# Fitting a nanobody to an acidic helix on a MIP18 family-like protein

Acidic side chains are comfortable in water, and a binder that covers them must make up for the water it displaces. This site, on a bacterial MIP18 family-like domain-containing protein, poses that problem along a helix and a neighbouring strand, where carboxylates mingle with leucines and glycines.

Target sequence: MTDPVDSAAVLAALSTVSDPEHGINIVDLGLVYGVDVAPGQVTVRLTLTSPGCPMGNLILGDAEEAVQGVVAPGTVVDLELVWEPPWGPERMSDAAKQHFGWD

Starting nanobody sequence: EVQLVESGGGVVQPGGSLRLSCAASGFTISDYNMYWYRQAAGIERELIASIRGHGKLKYVDSVKGRFTISRDNSENTMYLQMNSLRAEDTGLYYCAARNWDYPDNKRYWGQGTLVTVSS

This is the structural model for those sequences.
Amino acid sequence: MTDPVDSAAVLAALSTVSDPEHGINIVDLGLVYGVDVAPGQVTVRLTLTSPGCPMGNLILGDAEEAVQGVVAPGTVVDLELVWEPPWGPERMSDAAKQHFGWD
Amino acid sequence: EVQLVESGGGVVQPGGSLRLSCAASGFTISDYNMYWYRQAAGIERELIASIRGHGKLKYVDSVKGRFTISRDNSENTMYLQMNSLRAEDTGLYYCAARNWDYPDNKRYWGQGTLVTVSS
Repeated sequence: MTDPVDSAAVLAALSTVSDPEHGINIVDLGLVYGVDVAPGQVTVRLTLTSPGCPMGNLILGDAEEAVQGVVAPGTVVDLELVWEPPWGPERMSDAAKQHFGWD
Repeated sequence: EVQLVESGGGVVQPGGSLRLSCAASGFTISDYNMYWYRQAAGIERELIASIRGHGKLKYVDSVKGRFTISRDNSENTMYLQMNSLRAEDTGLYYCAARNWDYPDNKRYWGQGTLVTVSS
């Protein structure tokens, strides 16, 4: 089903999750590559700013908990850590780019 | 080789208490995000509580204040203390583990332990 409220709620939940190294939420940092909502299932594709990030398991776990908090009980929530395409600063929101001086 | 074994389920009256155990082997539980799920008949597994590698706890609203998750790293065992049990808590309780830093990127599951809340 293409209900935008479900995807919007998931994105809003993900925006409450911060990357402690950068001090900004993972949505503005451009770490969310996709949100796929299907009956009874939500899949979120996430990346990290580098493969050497020591906080990967923390960030993914926080994101999982945030998404679980906004879906119906019994919904399968799957967070997939992906590395392709590699993250770069160009993926940040315009506000985040200005904050870090990337523009 | 990774194994999770739940125990402690049983039949209990409403308002009663149970303590579930999840014994882990093949990995160190403090390195993993650890979870409790429950499954009532005819519905999908529901996450109810988690304890993260560094100790952060989370609970879903339906169990907050009644259930307490904890772990004993020296026994490599996670626990779920369930108080003020209700009929809707009846179900099969699973523990699970995941660490996204490992290449298999896999959630591990136990076989489940049954909790029945009935008079």

All structures and binding effects here come from calculation, not from experiment. Numbering runs sequentially along each chain and follows no antibody scheme. Mutations are always in the binder, and each candidate is compared with the parent, the best design up to that point.

## 1. R107W

Problem: What happens when R107W puts tryptophan in place of an arginine in CDR3?

Solution: The mutation is predicted to diminish binding greatly, so the parent stays. Binder R107 forms a salt bridge with E64 on the target helix, which a neutral, bulky indole cannot reproduce. That loss is a plausible cause, although the candidate has no reliable bound structure to inspect.

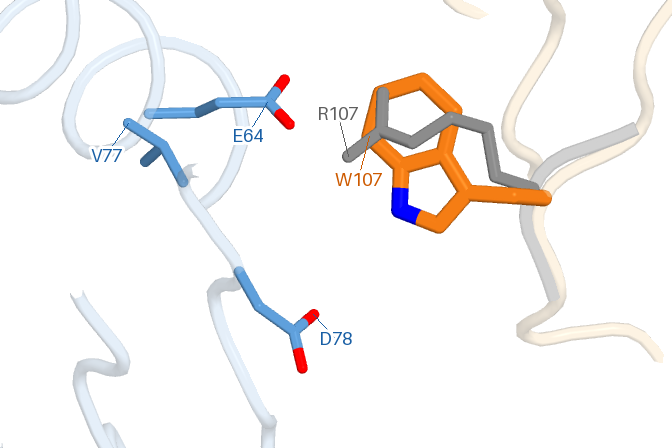
R107W is laid onto the parent's pose, with the old side chain in gray, the new one in orange and target E64, V77 and D78 in blue. Dashes in these pictures mark polar contacts in a single prediction; only those that persist from model to model count as bonds in the text.

## 2. R52L and H54T

Problem: How does the design fare with R52L and H54T together in CDR2?

Solution: By the model, this candidate is far less likely to bind, and it is dropped. In the parent, binder R52 pairs with target D62 and E65 and hydrogen-bonds to the target backbone at N57 and L58, while binder H54 rests against target L58. Leucine cannot make those polar contacts, but the candidate's placement is uncertain and the two effects cannot be separated.

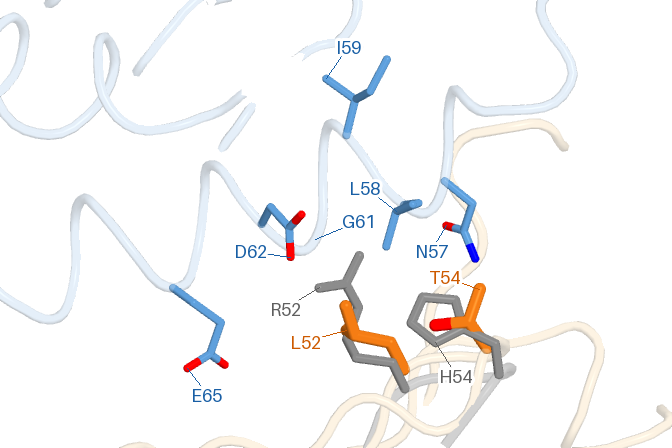
R52L and H54T are shown with target N57, L58, G61, D62 and E65.

## 3. S50H

Problem: What follows when S50H turns a small CDR2 serine into histidine?

Solution: S50H is predicted to boost binding and is carried forward. Serine hydrogen-bonds to target E65; histidine keeps that bond and also lies against the glutamate. The fuller fit may explain the gain, even though binder H54 loses its contact with target L58.

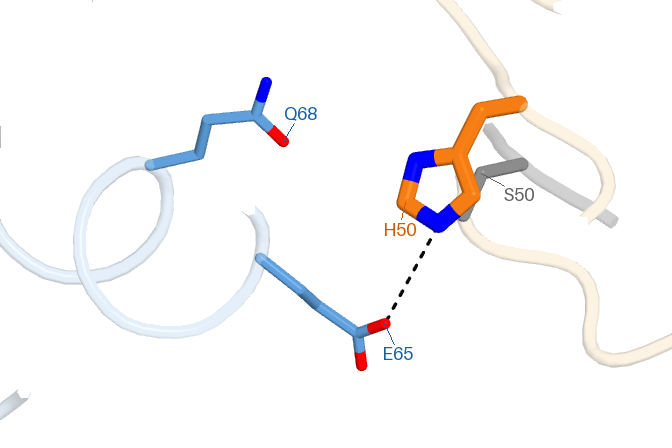
S50H is shown beside target E65 and Q68.

## 4. D101S

Problem: D101S removes a negative charge from CDR3. What is the effect?

Solution: Predicted binding is about unchanged, and the parent keeps aspartate. Serine preserves the hydrogen bond to the backbone of target N57, though it no longer nestles against that residue. The charge therefore seems dispensable, and removing it brings no evident benefit despite the acidic site.

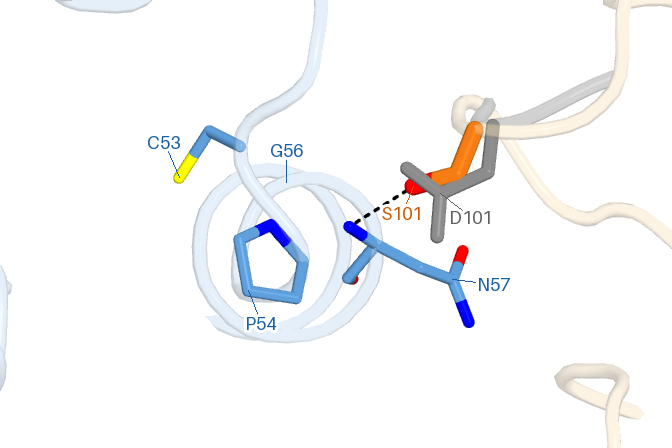
D101S is shown with target C53, P54, G56 and N57.

## 5. W100F

Problem: How does W100F, exchanging one aromatic residue for another in CDR3, turn out?

Solution: The model makes this candidate much less likely to bind, so tryptophan stays. Binder W100 spans helix and strand, touching target N57, L60, G61, E64, L79 and L81 and hydrogen-bonding to the backbone of target L79. Phenylalanine is smaller and lacks the ring NH. Either difference could matter, and no dependable complex emerges to distinguish them.

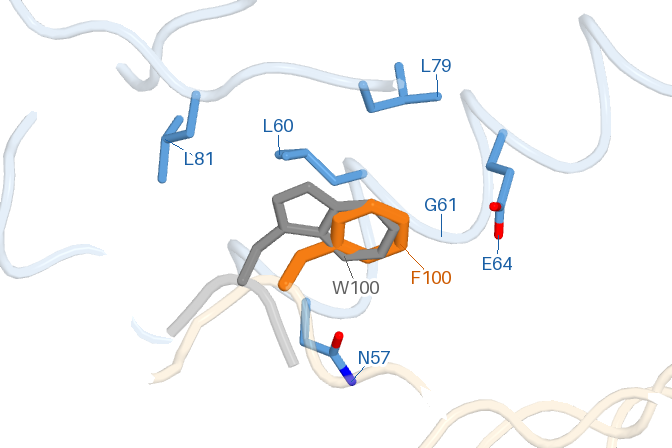
W100F is shown among target N57, L60, G61, E64, L79 and L81.

## 6. R52K

Problem: What does R52K, a swap between positive residues in CDR2, do?

Solution: It is predicted to diminish binding sharply and is not kept. Binder R52 bridges to target D62 and E65, covers target G61 and hydrogen-bonds to the backbone of target L58. The lysine variant cannot be placed with confidence. Charge alone appears insufficient, perhaps because lysine lacks arginine's flat, branched array of hydrogen-bond donors.

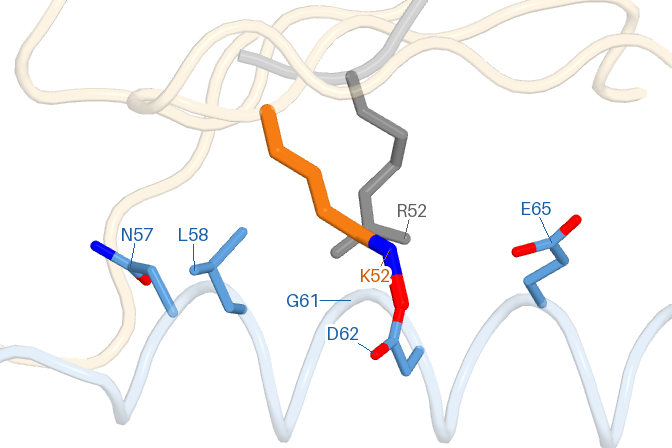
R52K is shown with target L58, G61, D62 and E65.

## 7. K56R and Y102R

Problem: What comes of combining K56R in CDR2 with Y102R in CDR3?

Solution: Together they are predicted to boost binding, and both enter the parent. Binder K56 forms a salt bridge with target E65, whereas R56 reaches target D62 as well. Elsewhere, binder R52 and D101 gain hydrogen bonds to the backbones of target G61 and G56, respectively. Binder position 102 has no lasting target contact before or after. The contacts point toward K56R, but R102 adds positive charge near an acidic surface, and neither mutation is tested alone.

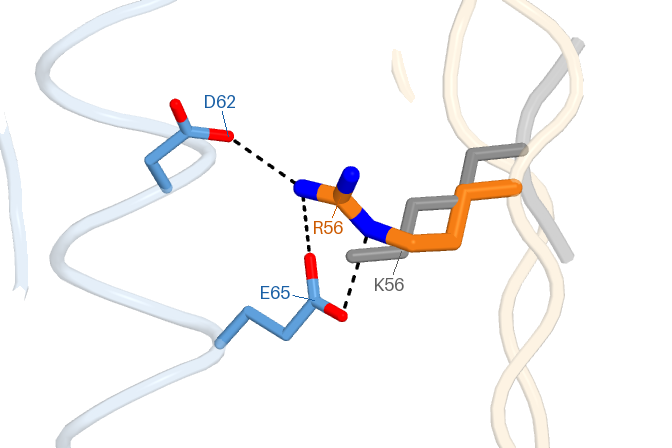
K56R is shown with target D62 and E65.

## 8. R98N

Problem: How does the design respond to R98N in CDR3?

Solution: Binding becomes far less likely, by the model, and the parent stands. Binder R98 makes a salt bridge with D78 on the target strand. Short, neutral asparagine probably cannot replace that link, though the candidate yields no trustworthy pose.

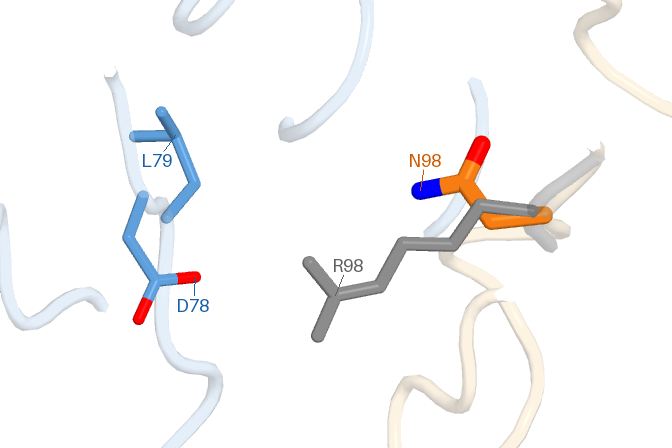
R98N is laid onto the parent's pose beside target D78 and L79.

## 9. R52L

Problem: What does R52L do on its own in this parent's CDR2?

Solution: The mutation is predicted to diminish binding and is left behind. Leucine only grazes target G61, D62 and E65, giving up arginine's salt bridges and backbone hydrogen bonds. Binder H50 and H54 pick up contacts on the helix, but binder R98 loses its bridge to target D78 and binder W100 its hydrogen bond to target L79. The disturbance thus seems to spread to CDR3.

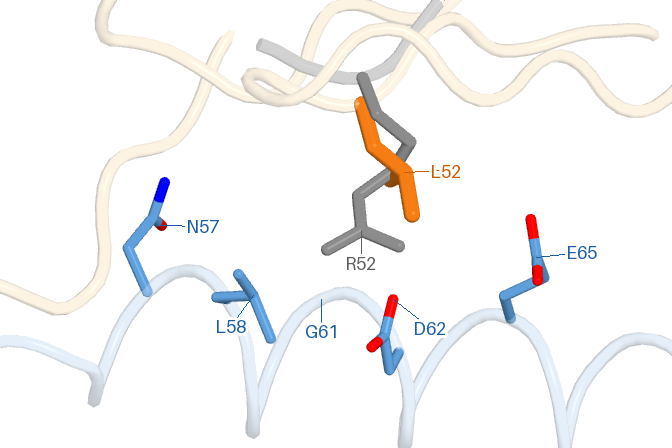
R52L is shown with target L58, G61, D62 and E65.

## 10. R98K

Problem: What results when R98K places lysine in CDR3?

Solution: This candidate is less likely to bind, by the model, so arginine remains. Lysine loses the salt bridge to target D78 and merely brushes target N57. The setback is milder than with asparagine, suggesting that charge helps while arginine's reach and shape secure the pairing.

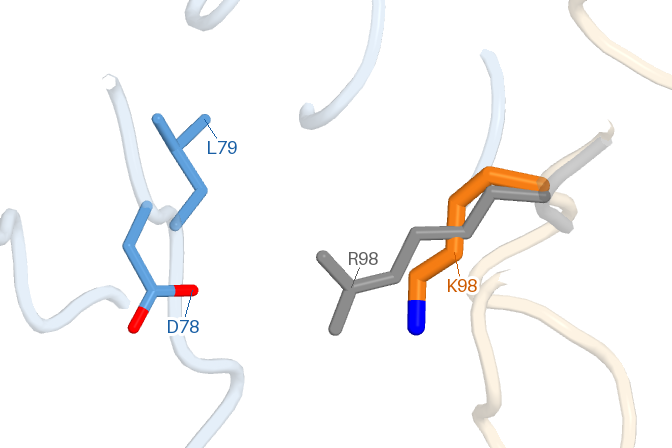
R98K is shown with target D78 and L79.

## 11. H50S and D101N

Problem: How do H50S in CDR2 and D101N in CDR3 perform together?

Solution: The pair is predicted to diminish binding, and neither is adopted. Binder S50 scarcely reaches target E65, against which histidine rests. Binder N101 hydrogen-bonds to the target backbone at C53 and N57, where aspartate uses G56 and N57. Binder R52 also loses its bonds to the target backbone. The cost could come from either mutation or their combination.

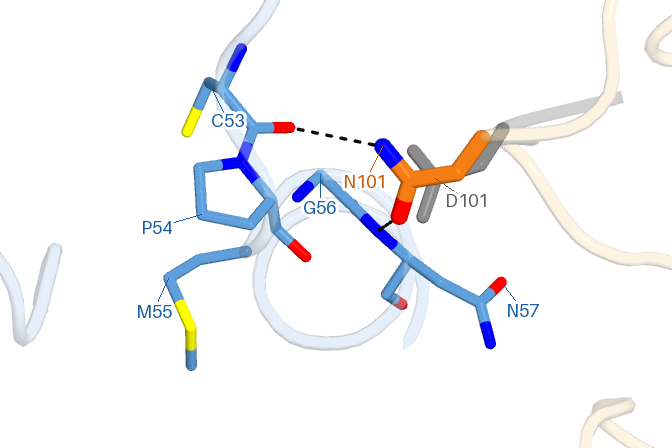
D101N is shown with target C53, P54, M55, G56 and N57.

## 12. H50R and R107L

Problem: H50R adds an arginine to CDR2 while R107L removes one from CDR3. What is the net result?

Solution: The model finds binding much less likely, and the parent is retained. The mutations replace the histidine lying against target E65 and remove the salt bridge to target E64. No convincing complex is obtained, so neither can be singled out, but preserving overall charge is evidently not enough.

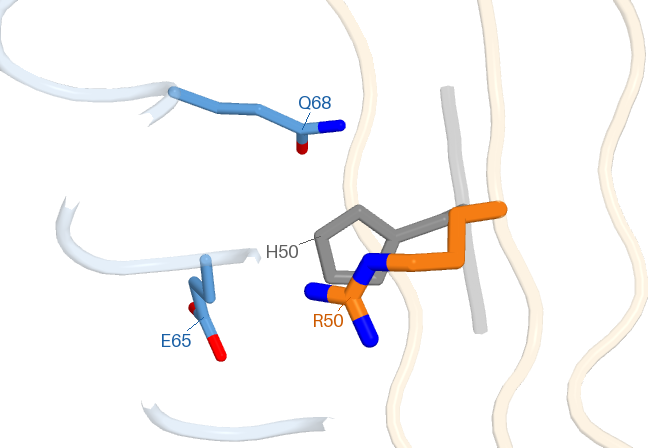
H50R is shown beside target E65 and Q68.

## 13. R52L and K58R

Problem: What happens when R52L is paired with K58R, also in CDR2?

Solution: The candidate is about as likely to bind as the parent, by the model, and does not replace it. Binder L52 sits against target G61 without arginine's polar contacts, and binder R58 touches target E65 without lysine's salt bridge. The CDR3 bonds to target D78 and L79 lapse again. Comparison with candidate 9 suggests that K58R offsets the cost of R52L, but the contacts do not explain how.

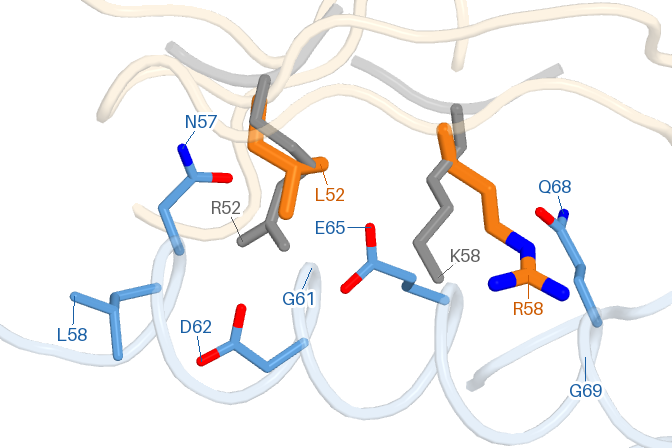
R52L and K58R are shown with target G61, D62, E65 and Q68.

## 14. G53S

Problem: What is the effect of G53S, which gives a CDR2 glycine a small side chain?

Solution: G53S makes binding more likely, by the model, and joins the parent. Glycine has no stable target contact, and serine only skims target N57. Binder H50 regains its hydrogen bond to target E65, while binder R52 loses its bond to target G61. These shifts do not clearly account for the gain; serine may restrain the loop in a useful shape.

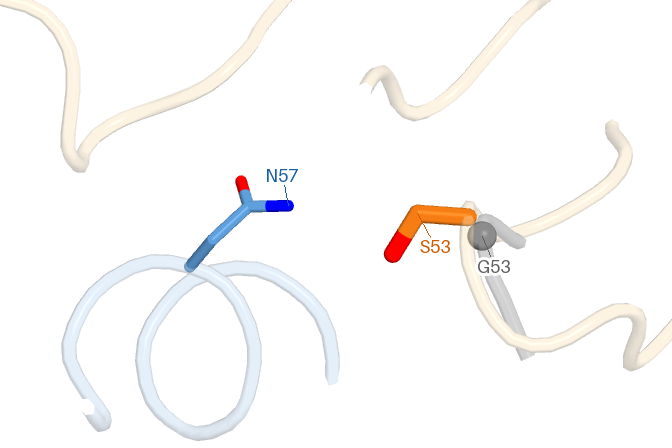
G53S is shown beside target N57.

## 15. H50S

Problem: How does H50S alone affect the CDR2 of this parent?

Solution: Predicted binding holds roughly steady, and histidine stays. Serine gives up the hydrogen bond and close contact with target E65, while binder R52 settles against that glutamate. Set beside candidate 3, this suggests that histidine's value depends on its neighbours, which now include binder S53 and R56.

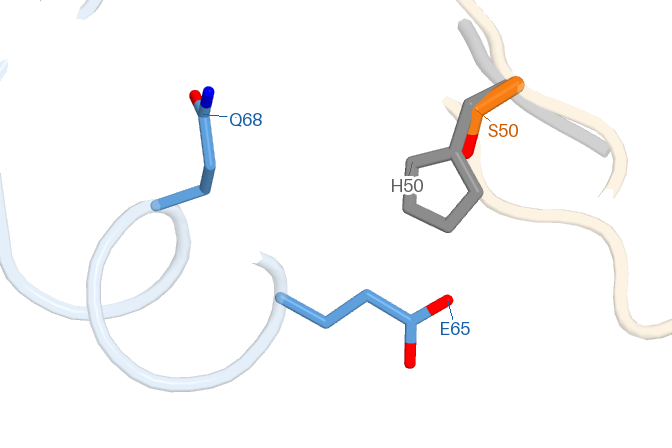
H50S is shown with target E65 and Q68.

## 16. R98N

Problem: What does R98N in CDR3 do now that the parent carries G53S?

Solution: It is again predicted to diminish binding greatly and is discarded. Arginine pairs with target D78 and hydrogen-bonds to the backbone of target L79, whereas asparagine holds no persistent contact. A new hydrogen bond from binder S53 to target N57 apparently cannot make up for the lost grip on the strand.

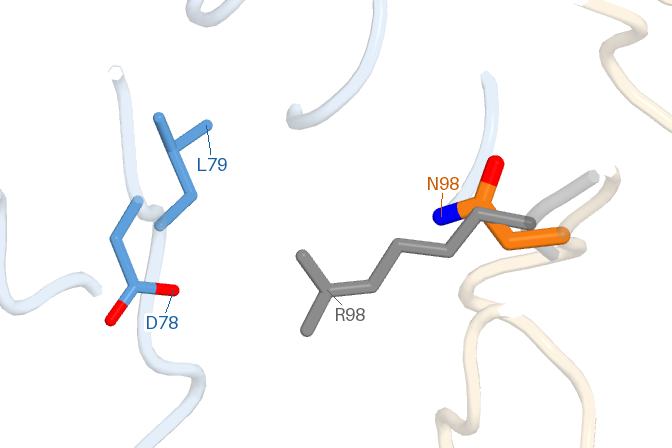
R98N is shown with target D78 and L79.

## 17. R52I and N99H

Problem: How does the design fare with R52I in CDR2 and N99H in CDR3?

Solution: By the model, it is far less likely to bind, so the parent is unchanged. Isoleucine cannot form the salt bridges of binder R52 with target D62 and E65, and histidine alters a residue that lies against target N57. With no credible pose and neither mutation tested alone, their shares remain unknown.

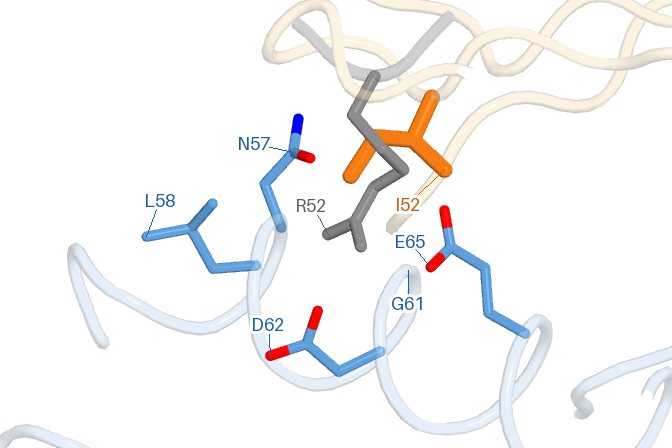
R52I is shown with target N57, L58, G61, D62 and E65.

## The resulting design and what the target wants

The best design of the series carries S50H, G53S, K56R and Y102R. By the model, it is far more likely to bind than the start, and its interface is predicted with confidence.

Final sequence: EVQLVESGGGVVQPGGSLRLSCAASGFTISDYNMYWYRQAAGIERELIAHIRSHGRLKYVDSVKGRFTISRDNSENTMYLQMNSLRAEDTGLYYCAARNWDRPDNKRYWGQGTLVTVSS

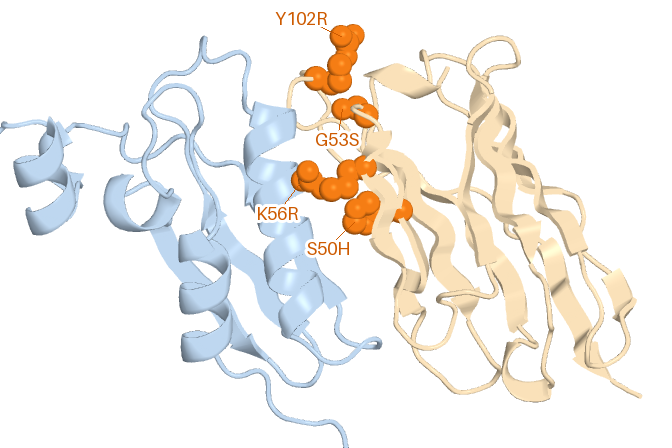
The whole final complex is shown with the target in pale blue, the binder in pale orange and the side chains that differ from the start as orange spheres.

The predictions favor arginines placed to meet the target's carboxylates: binder R52 and R56 at target D62 and E65, binder R98 at target D78, and binder R107 at target E64. They also favor tryptophan at binder position 100, lying between helix and strand and bonding to the backbone of target L79. In CDR1, binder N33 and Y35 hydrogen-bond to target N57 and E64, respectively, though no candidate tests their importance.

Around this core, the predictions prefer serine to glycine at binder position 53. Histidine at binder position 50 helps in some settings, and position 101 accepts either aspartate or serine as a partner for the target backbone. Binder R56 and R102 are supported only as a pair.

The changes to avoid, by the model, are phenylalanine at binder position 100, lysine at 52 or 98, and neutral replacements at 98 or 107. Aliphatic residues at 52 are also disfavored, breaking even only as leucine alongside K58R. Positive charge appears to serve this site best when the side chain also has the reach and shape to meet a particular partner.